Tuning a helical minibinder against a bacterial nucleotidyltransferase

The target is a bacterial nucleotidyltransferase, or one domain of it: MDQESVRDIVRRFARALRDRGIEPERMVLYGSQARGDATEASDIDVLVVSPGFAGKSYWERIDVLSEAIYAVYAPLEAVAMTPEEWRTNDSLLGDCIREGETVLEV

The starting binder has 79 residues: SEEEERLSREVVDLYHRRFKEMREGGQEVFDAVEARRGEGDEEEIERELERVKEEVQRMMRELFREKRRKLREIREAFQ

Co-folded model of the target and the binder:
Amino acid sequence: MDQESVRDIVRRFARALRDRGIEPERMVLYGSQARGDATEASDIDVLVVSPGFAGKSYWERIDVLSEAIYAVYAPLEAVAMTPEEWRTNDSLLGDCIREGETVLEV
Amino acid sequence: SEEEERLSREVVDLYHRRFKEMREGGQEVFDAVEARRGEGDEEEIERELERVKEEVQRMMRELFREKRRKLREIREAFQ
Repeated sequence: MDQESVRDIVRRFARALRDRGIEPERMVLYGSQARGDATEASDIDVLVVSPGFAGKSYWERIDVLSEAIYAVYAPLEAVAMTPEEWRTNDSLLGDCIREGETVLEV
Repeated sequence: SEEEERLSREVVDLYHRRFKEMREGGQEVFDAVEARRGEGDEEEIERELERVKEEVQRMMRELFREKRRKLREIREAFQ
């Protein structure tokens, strides 16, 4: 999958999130796509940072992400964080994402 | 290609259903444990709630890995 197709998928995913009441503040592409070793067969890994996830339970976040991913019909996975969670994250996953490519930021 | 898109669509649809079933099952177990608050050791209830979430997370990651692998195999078959 080329970079133009990845950007189109991310754009459609952002729209799907907005349709479901989640306004993305930051979206970060990570994993093989961000490292530059992606093939056309590689999946898309994206972090979504939004205040809209505040007050949503673990299950509610999974539901919203899953429905938005299904709506774009593409090999995409996503992780949800509030801005506070993103700022305070110090996990290994957070480290990988911080080295990723920001593809949306307000 | 048209055939590649069709096969990929079938995988996405299949795993959407499997993710939904997994989430619903996990939430049901979680809710059942949560409903036992006040009936027993609260610390044990909290540990069990965390175990349920950890198990669901693990199973969701396995499903994502399976979906990724199947989609990758389809894309590679058409290169």

The site centers on a helical stretch carrying target Tyr58, Trp59, Ile62, Asp63, Ser66, Glu67 and Tyr70. It extends to a loop bearing target Tyr73 and an acidic patch around target Asp43 and Glu77. Two binder helices lie across this surface.

All structures and outcomes here come from computation rather than experiment. Each step mutates the best binder so far, called the reference, and is judged against it. Residues belong to the binder unless marked as the target's.

The first step changes aspartate 13 to methionine, glycine 26 to tyrosine, valine 56 to serine and arginine 75 to valine, and is predicted to bind worse. Asp13 and Arg75 originally hydrogen bond to target Tyr73 and the backbone of target Ala41, which their nonpolar replacements cannot do. Serine also offers target Trp59 less hydrophobic surface. These explanations are inferences, since the variant cannot be placed reliably.

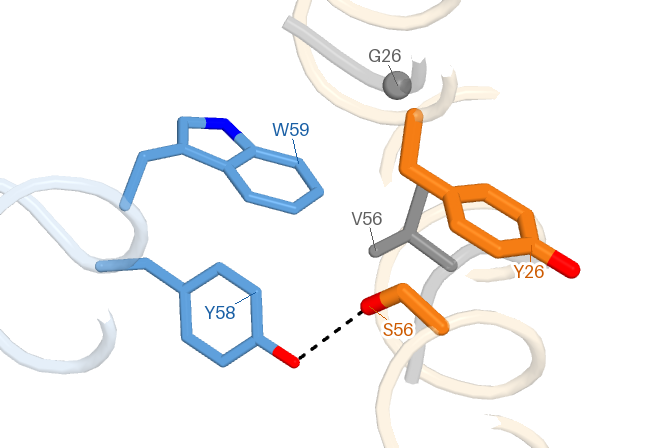
Valine 56 to serine and glycine 26 to tyrosine near target Tyr58 and Trp59, with old side chains gray, new ones orange and target residues blue. Throughout, dashed lines are the polar contacts of just the one model drawn; some don't hold up in repeat predictions, and the text doesn't count them.

Mutating aspartate 13 to leucine and arginine 72 to leucine is expected to reduce affinity. The new contacts are uncertain, but Arg72 only grazes target Ala41, so losing the hydrogen bond from Asp13 to target Tyr73 seems the likelier cost.

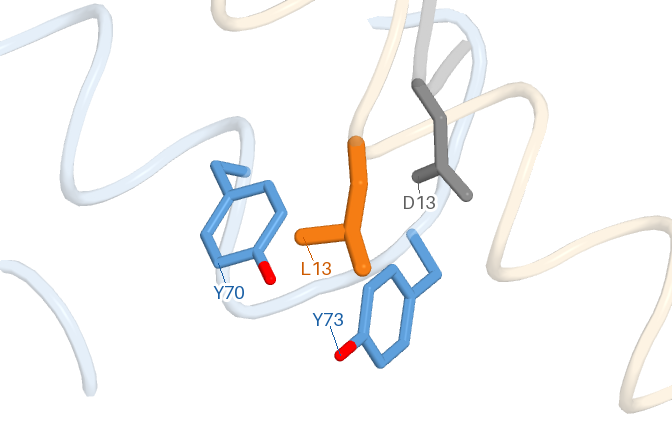
Aspartate 13 to leucine beside target Tyr70 and Tyr73.

With phenylalanine 30 to tyrosine and phenylalanine 64 to leucine, predicted binding is about the same, and the reference stays. Position 30 still rests on target Trp59 and position 64 on target Glu77, suggesting that both tolerate related side chains.

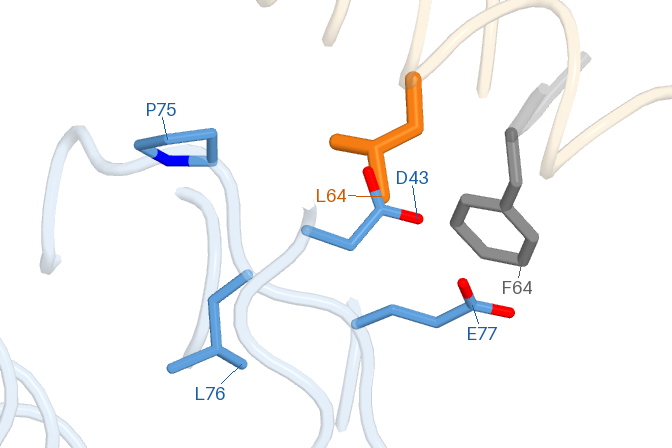
Phenylalanine 64 to leucine near target Asp43 and Glu77.

Changing arginine 9 to serine and arginine 23 to glutamine makes binding less likely, by the model. In the reference, Arg9 lies against target Tyr73 and Arg23 forms a salt bridge with target Asp63. No dependable complex emerges, but shorter, neutral side chains plausibly weaken both contacts.

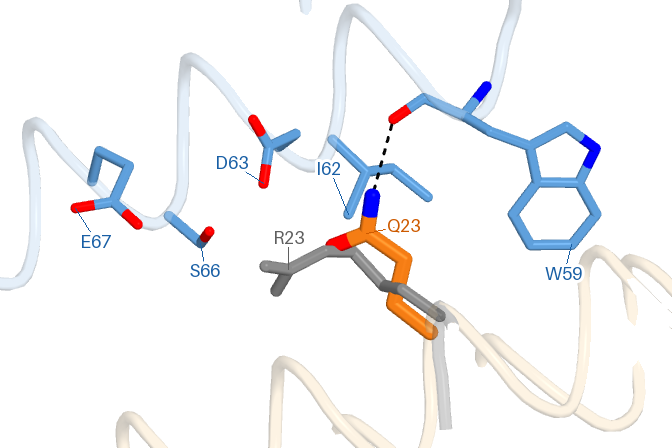
Arginine 23 to glutamine near target Ile62, Asp63 and Ser66.

The next step combines aspartate 13 to phenylalanine, arginine 23 to histidine, lysine 53 to tryptophan and arginine 68 to lysine, and is predicted to bind far worse. Arg68 pairs with target Asp43, Asp45 and Glu77, and lysine keeps its charge without its broad hydrogen-bonding head. That may matter, although the placement is unresolved and the other mutations also alter contact residues.

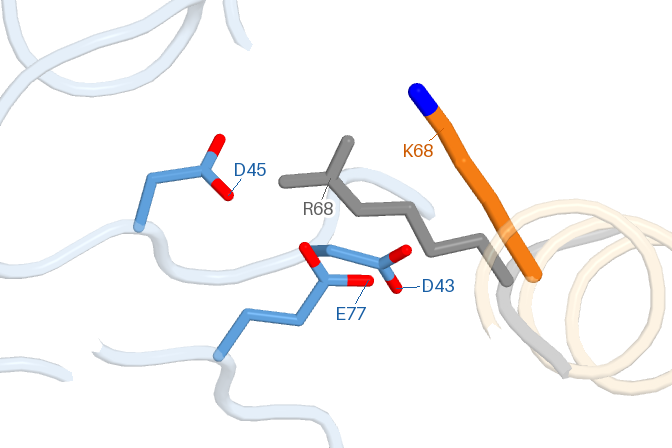
Arginine 68 to lysine, overlaid on the reference pose, with target Asp43, Asp45 and Glu77.

Arginine 9 to methionine with glutamine 27 to methionine lowers the expected affinity. The original residues lean on target Tyr73 and Trp59, respectively. Methionine often suits aromatic neighbors, and without a trustworthy structure the contacts do not explain this result.

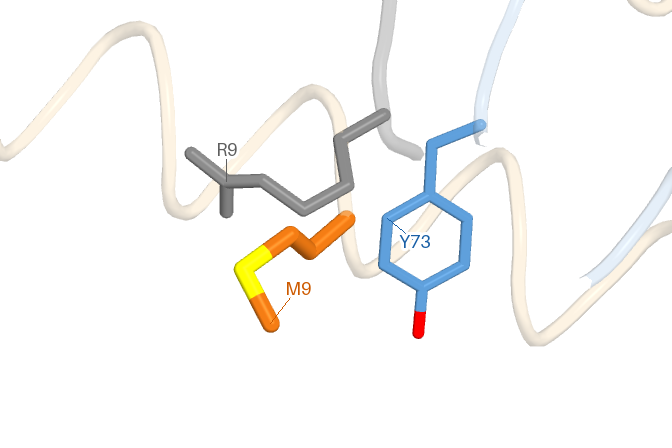
Arginine 9 to methionine beside target Tyr73.

A variant carrying glycine 26 to isoleucine, lysine 53 to alanine, lysine 67 to arginine and arginine 75 to glutamate is predicted to bind worse. Its position on the target is unclear. Alanine may give up the packing of Lys53 against target Tyr58, while glutamate, replacing an arginine that touches target Ala41, may be repelled by that acidic loop.

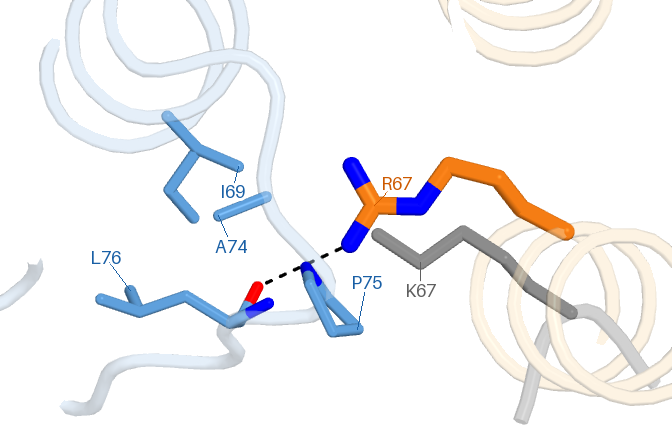
Lysine 67 to arginine near target Pro75 and Leu76.

Pairing arginine 23 to leucine with arginine 68 to lysine is expected to reduce affinity. Both arginines form salt bridges to the target in the reference. The variant has no reliable bound structure, and the cost could come from either mutation.

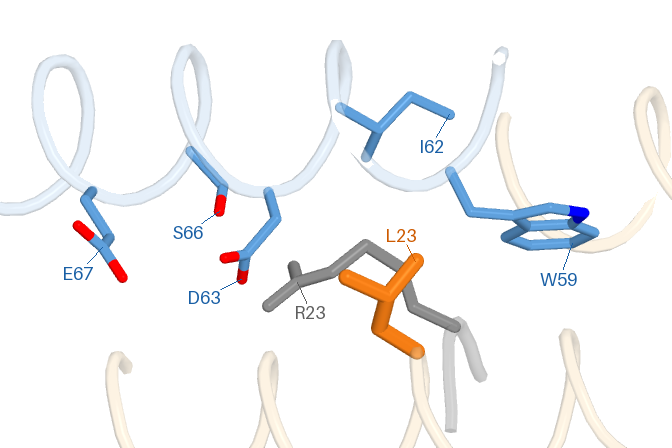
Arginine 23 to leucine near target Trp59, Ile62 and Asp63.

With valine 12 to tyrosine and glycine 26 to lysine, the design is predicted to bind far better and becomes the reference. Tyr12 keeps valine's contact with target Tyr73 and also reaches target Ala74. Lys26 lies against target Trp59, which glycine hardly touches. The binder shifts, bringing His16 onto target Glu67 and Phe19 onto target Ile62 and Ser66. Together, the larger side chains appear to seat the first helix more fully.

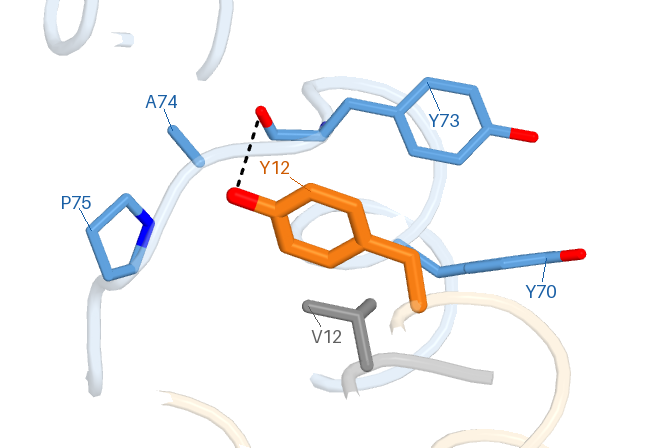
Valine 12 to tyrosine near target Tyr70, Tyr73 and Ala74.

Mutating histidine 16 to tyrosine, glutamine 27 to asparagine, arginine 61 to glutamine and arginine 68 to glutamate makes binding far less likely, by the model. In the reference, His16 hydrogen bonds to target Glu67 and Arg68 pairs with target Asp43. The new geometry is uncertain, but a negative charge facing the acidic patch is a likely liability.

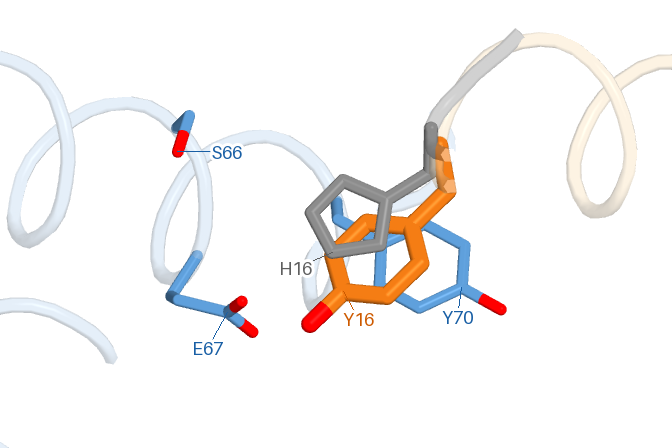
Histidine 16 to tyrosine, overlaid on the reference pose, with target Ser66, Glu67 and Tyr70.

Phenylalanine 19 to tryptophan, lysine 26 to tyrosine, phenylalanine 30 to tyrosine and arginine 61 to histidine leave predicted affinity about level and are not kept. Trp19 and His61 gain hydrogen bonds to target Ser66 and Glu77, while Tyr26 largely loses lysine's contact with target Trp59. These effects may cancel.

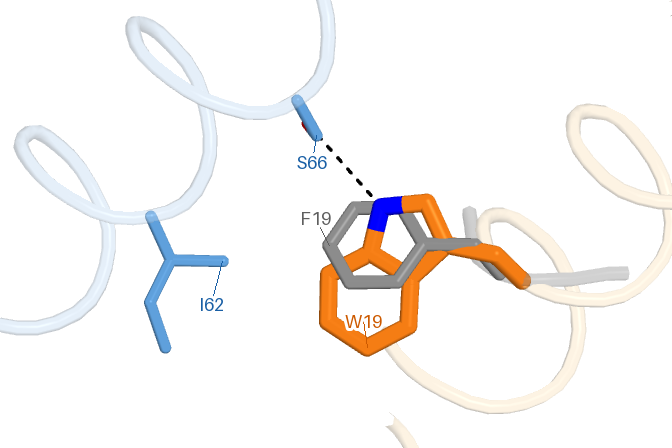
Phenylalanine 19 to tryptophan beside target Ile62 and Ser66.

Changing tyrosine 12 to arginine, histidine 16 to phenylalanine, lysine 53 to valine and arginine 68 to serine is expected to reduce affinity sharply. Arg12 only brushes target Tyr73, Phe16 lacks the hydrogen bond to target Glu67, and Ser68 loses the salt bridge to target Asp43. The binder also moves, separating Asp13 from target Tyr70. Several anchors seem to loosen at once.

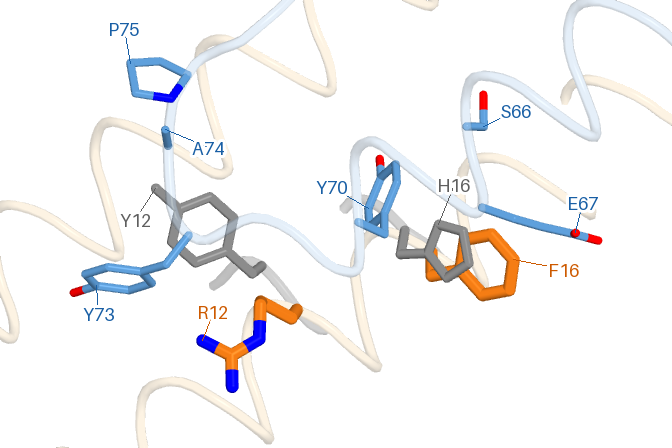
Histidine 16 to phenylalanine and tyrosine 12 to arginine near target Glu67, Tyr70 and Tyr73.

The step with arginine 23 to isoleucine, glutamine 57 to isoleucine, arginine 72 to glutamine and arginine 75 to lysine is predicted to bind worse. Position 23 trades its salt bridge with target Asp63 for packing against target Ile62, while Lys20 picks up target Asp63 and Glu67. Ile57 loses glutamine's hydrogen bond to target Tyr58, which may be the less well compensated change.

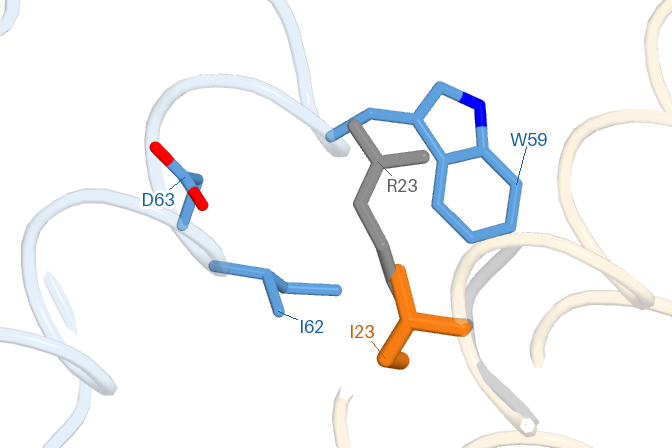
Arginine 23 to isoleucine near target Trp59, Ile62 and Asp63.

Together, arginine 23 to leucine, glutamine 27 to arginine, phenylalanine 30 to tyrosine and lysine 53 to isoleucine are expected to enhance affinity, and all are carried forward. Leu23 covers target Trp59 and Ile62, and Ile53 touches target Trp59 as well as Tyr58. Arg27 and Tyr30 maintain their predecessors' contacts with that tryptophan, and Lys20 again pairs with target Asp63 and Glu67. Fuller hydrophobic packing plausibly outweighs the loss of the Arg23 salt bridge and the Gln57 hydrogen bond. Leu23 also appears in an earlier setback, a reminder that a group's outcome does not settle the worth of each member.

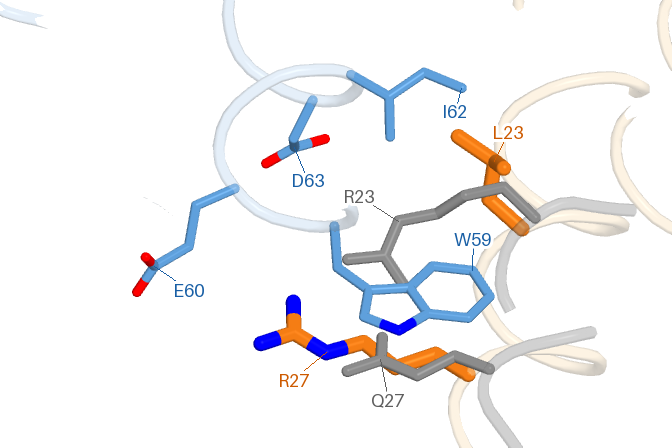
Arginine 23 to leucine and glutamine 27 to arginine near target Trp59, Ile62 and Asp63.

After arginine 27 to alanine and isoleucine 53 to lysine, the design is far less likely to bind, by the model. Both original side chains touch target Trp59, so uncovering that ring is a reasonable explanation, though no firm placement supports it. Earlier references accommodate Lys53, which casts suspicion on the alanine or the combination.

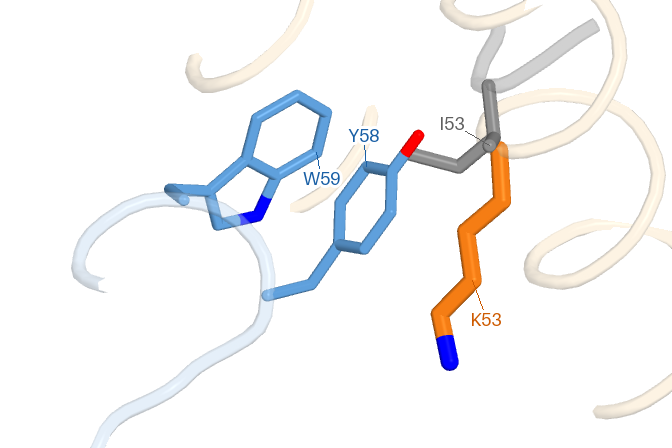
Isoleucine 53 to lysine beside target Tyr58 and Trp59.

Aspartate 13 to glutamate, arginine 27 to glutamate, tyrosine 30 to tryptophan and arginine 75 to serine give a design predicted to bind far worse. Asp13 hydrogen bonds to target Tyr70 and Tyr73, whereas the longer Glu13 merely rests on the former. Ser75 lets go of target Ala41. Glu27 and Trp30 still meet target Trp59, but the glutamate may be repelled by nearby target Asp63.

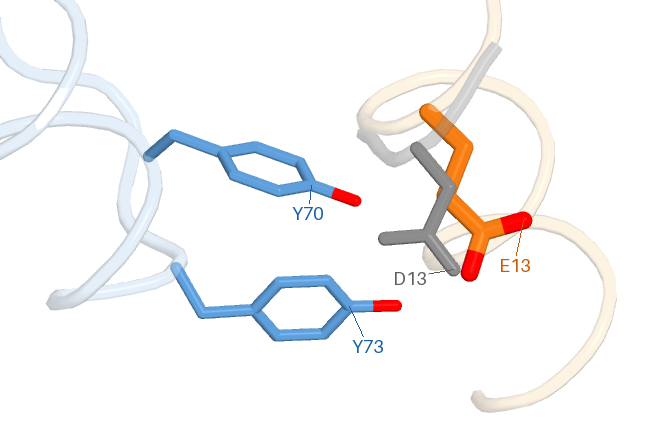
Aspartate 13 to glutamate beside target Tyr70 and Tyr73.

With lysine 20 to valine, glutamine 57 to glutamate, methionine 60 to arginine and phenylalanine 64 to methionine, the design is predicted to bind better and becomes the reference. Glu57 restores a hydrogen bond to target Tyr58. Position 60 exchanges packing on target Ile62 for a salt bridge with target Glu77, which position 64 still touches. Val20 gives up lysine's salt bridges, but Arg27 now pairs with target Asp63. The new polar contacts apparently more than repay the losses.

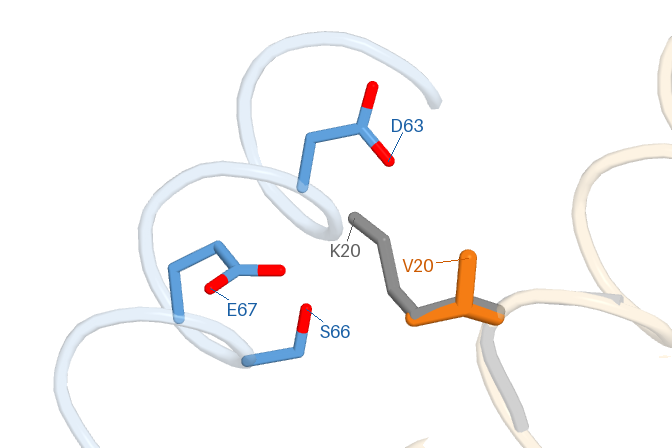
Lysine 20 to valine near target Asp63, Ser66 and Glu67.

Mutating leucine 14 to aspartate and glutamate 28 to alanine leaves expected affinity essentially unchanged, so the reference stands. Neither position holds a lasting target contact before or after, although Arg68 loses its packing against target Asp43.

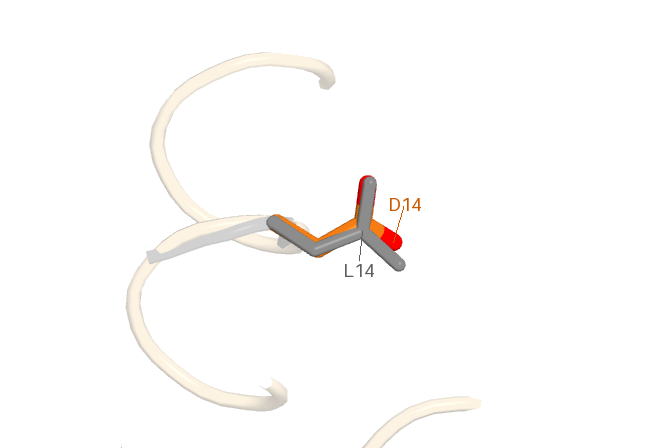
Leucine 14 to aspartate, with no target residue close enough to draw.

Leucine 49 to glutamine with valine 52 to isoleucine is predicted to bind about equally well and is not adopted. Position 49 stays off the interface, and either branched side chain at 52 touches target Trp59, so the extra carbon seems to add little.

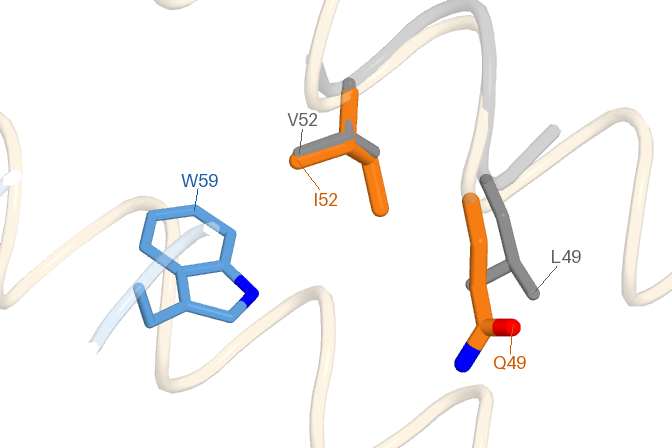
Valine 52 to isoleucine and leucine 49 to glutamine, with target Trp59.

The best design carries Tyr12, Val20, Leu23, Lys26, Arg27, Tyr30, Ile53, Glu57, Arg60 and Met64. It has a confidently modelled interface and is predicted to bind far better than the start.

Its sequence is: SEEEERLSREVYDLYHRRFVEMLEGKREVYDAVEARRGEGDEEEIERELERVIEEVERMRRELMREKRRKLREIREAFQ

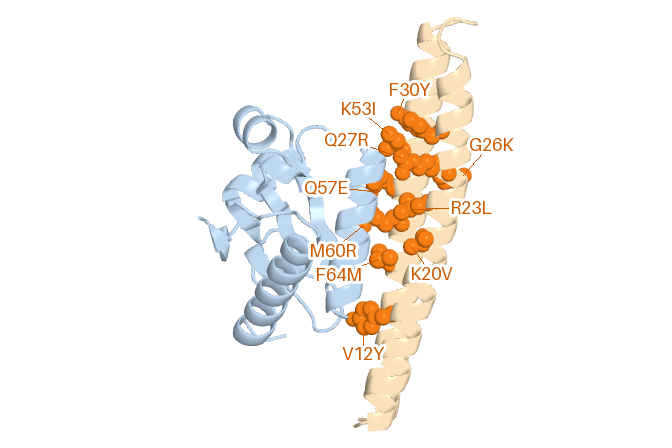
The final complex, with the target pale blue, the binder pale orange and side chains that differ from the start as orange spheres.

The predictions favor a binder that surrounds target Tyr58, Trp59 and Ile62 from both helices. That means hydrophobic side chains at 19, 23, 52, 53 and 56, an aromatic ring at 30, and the long stems of Lys26 and Arg27. Near target Tyr70 and Tyr73, they favor packing from Arg9 and Tyr12, with a short, hydrogen-bonding aspartate at 13.

They also favor matched polar partners: His16 for target Glu67, Glu57 for target Tyr58, and arginines at 27, 60 and 68 for target Asp63, Glu77 and Asp43. Positions 30, 52 and 64 accept similar side chains. Because mutations come in groups, individual preferences remain inferences, but the predictions argue against acidic or small residues at 27 and 68, and against giving up the hydrogen bonds of Asp13 and His16.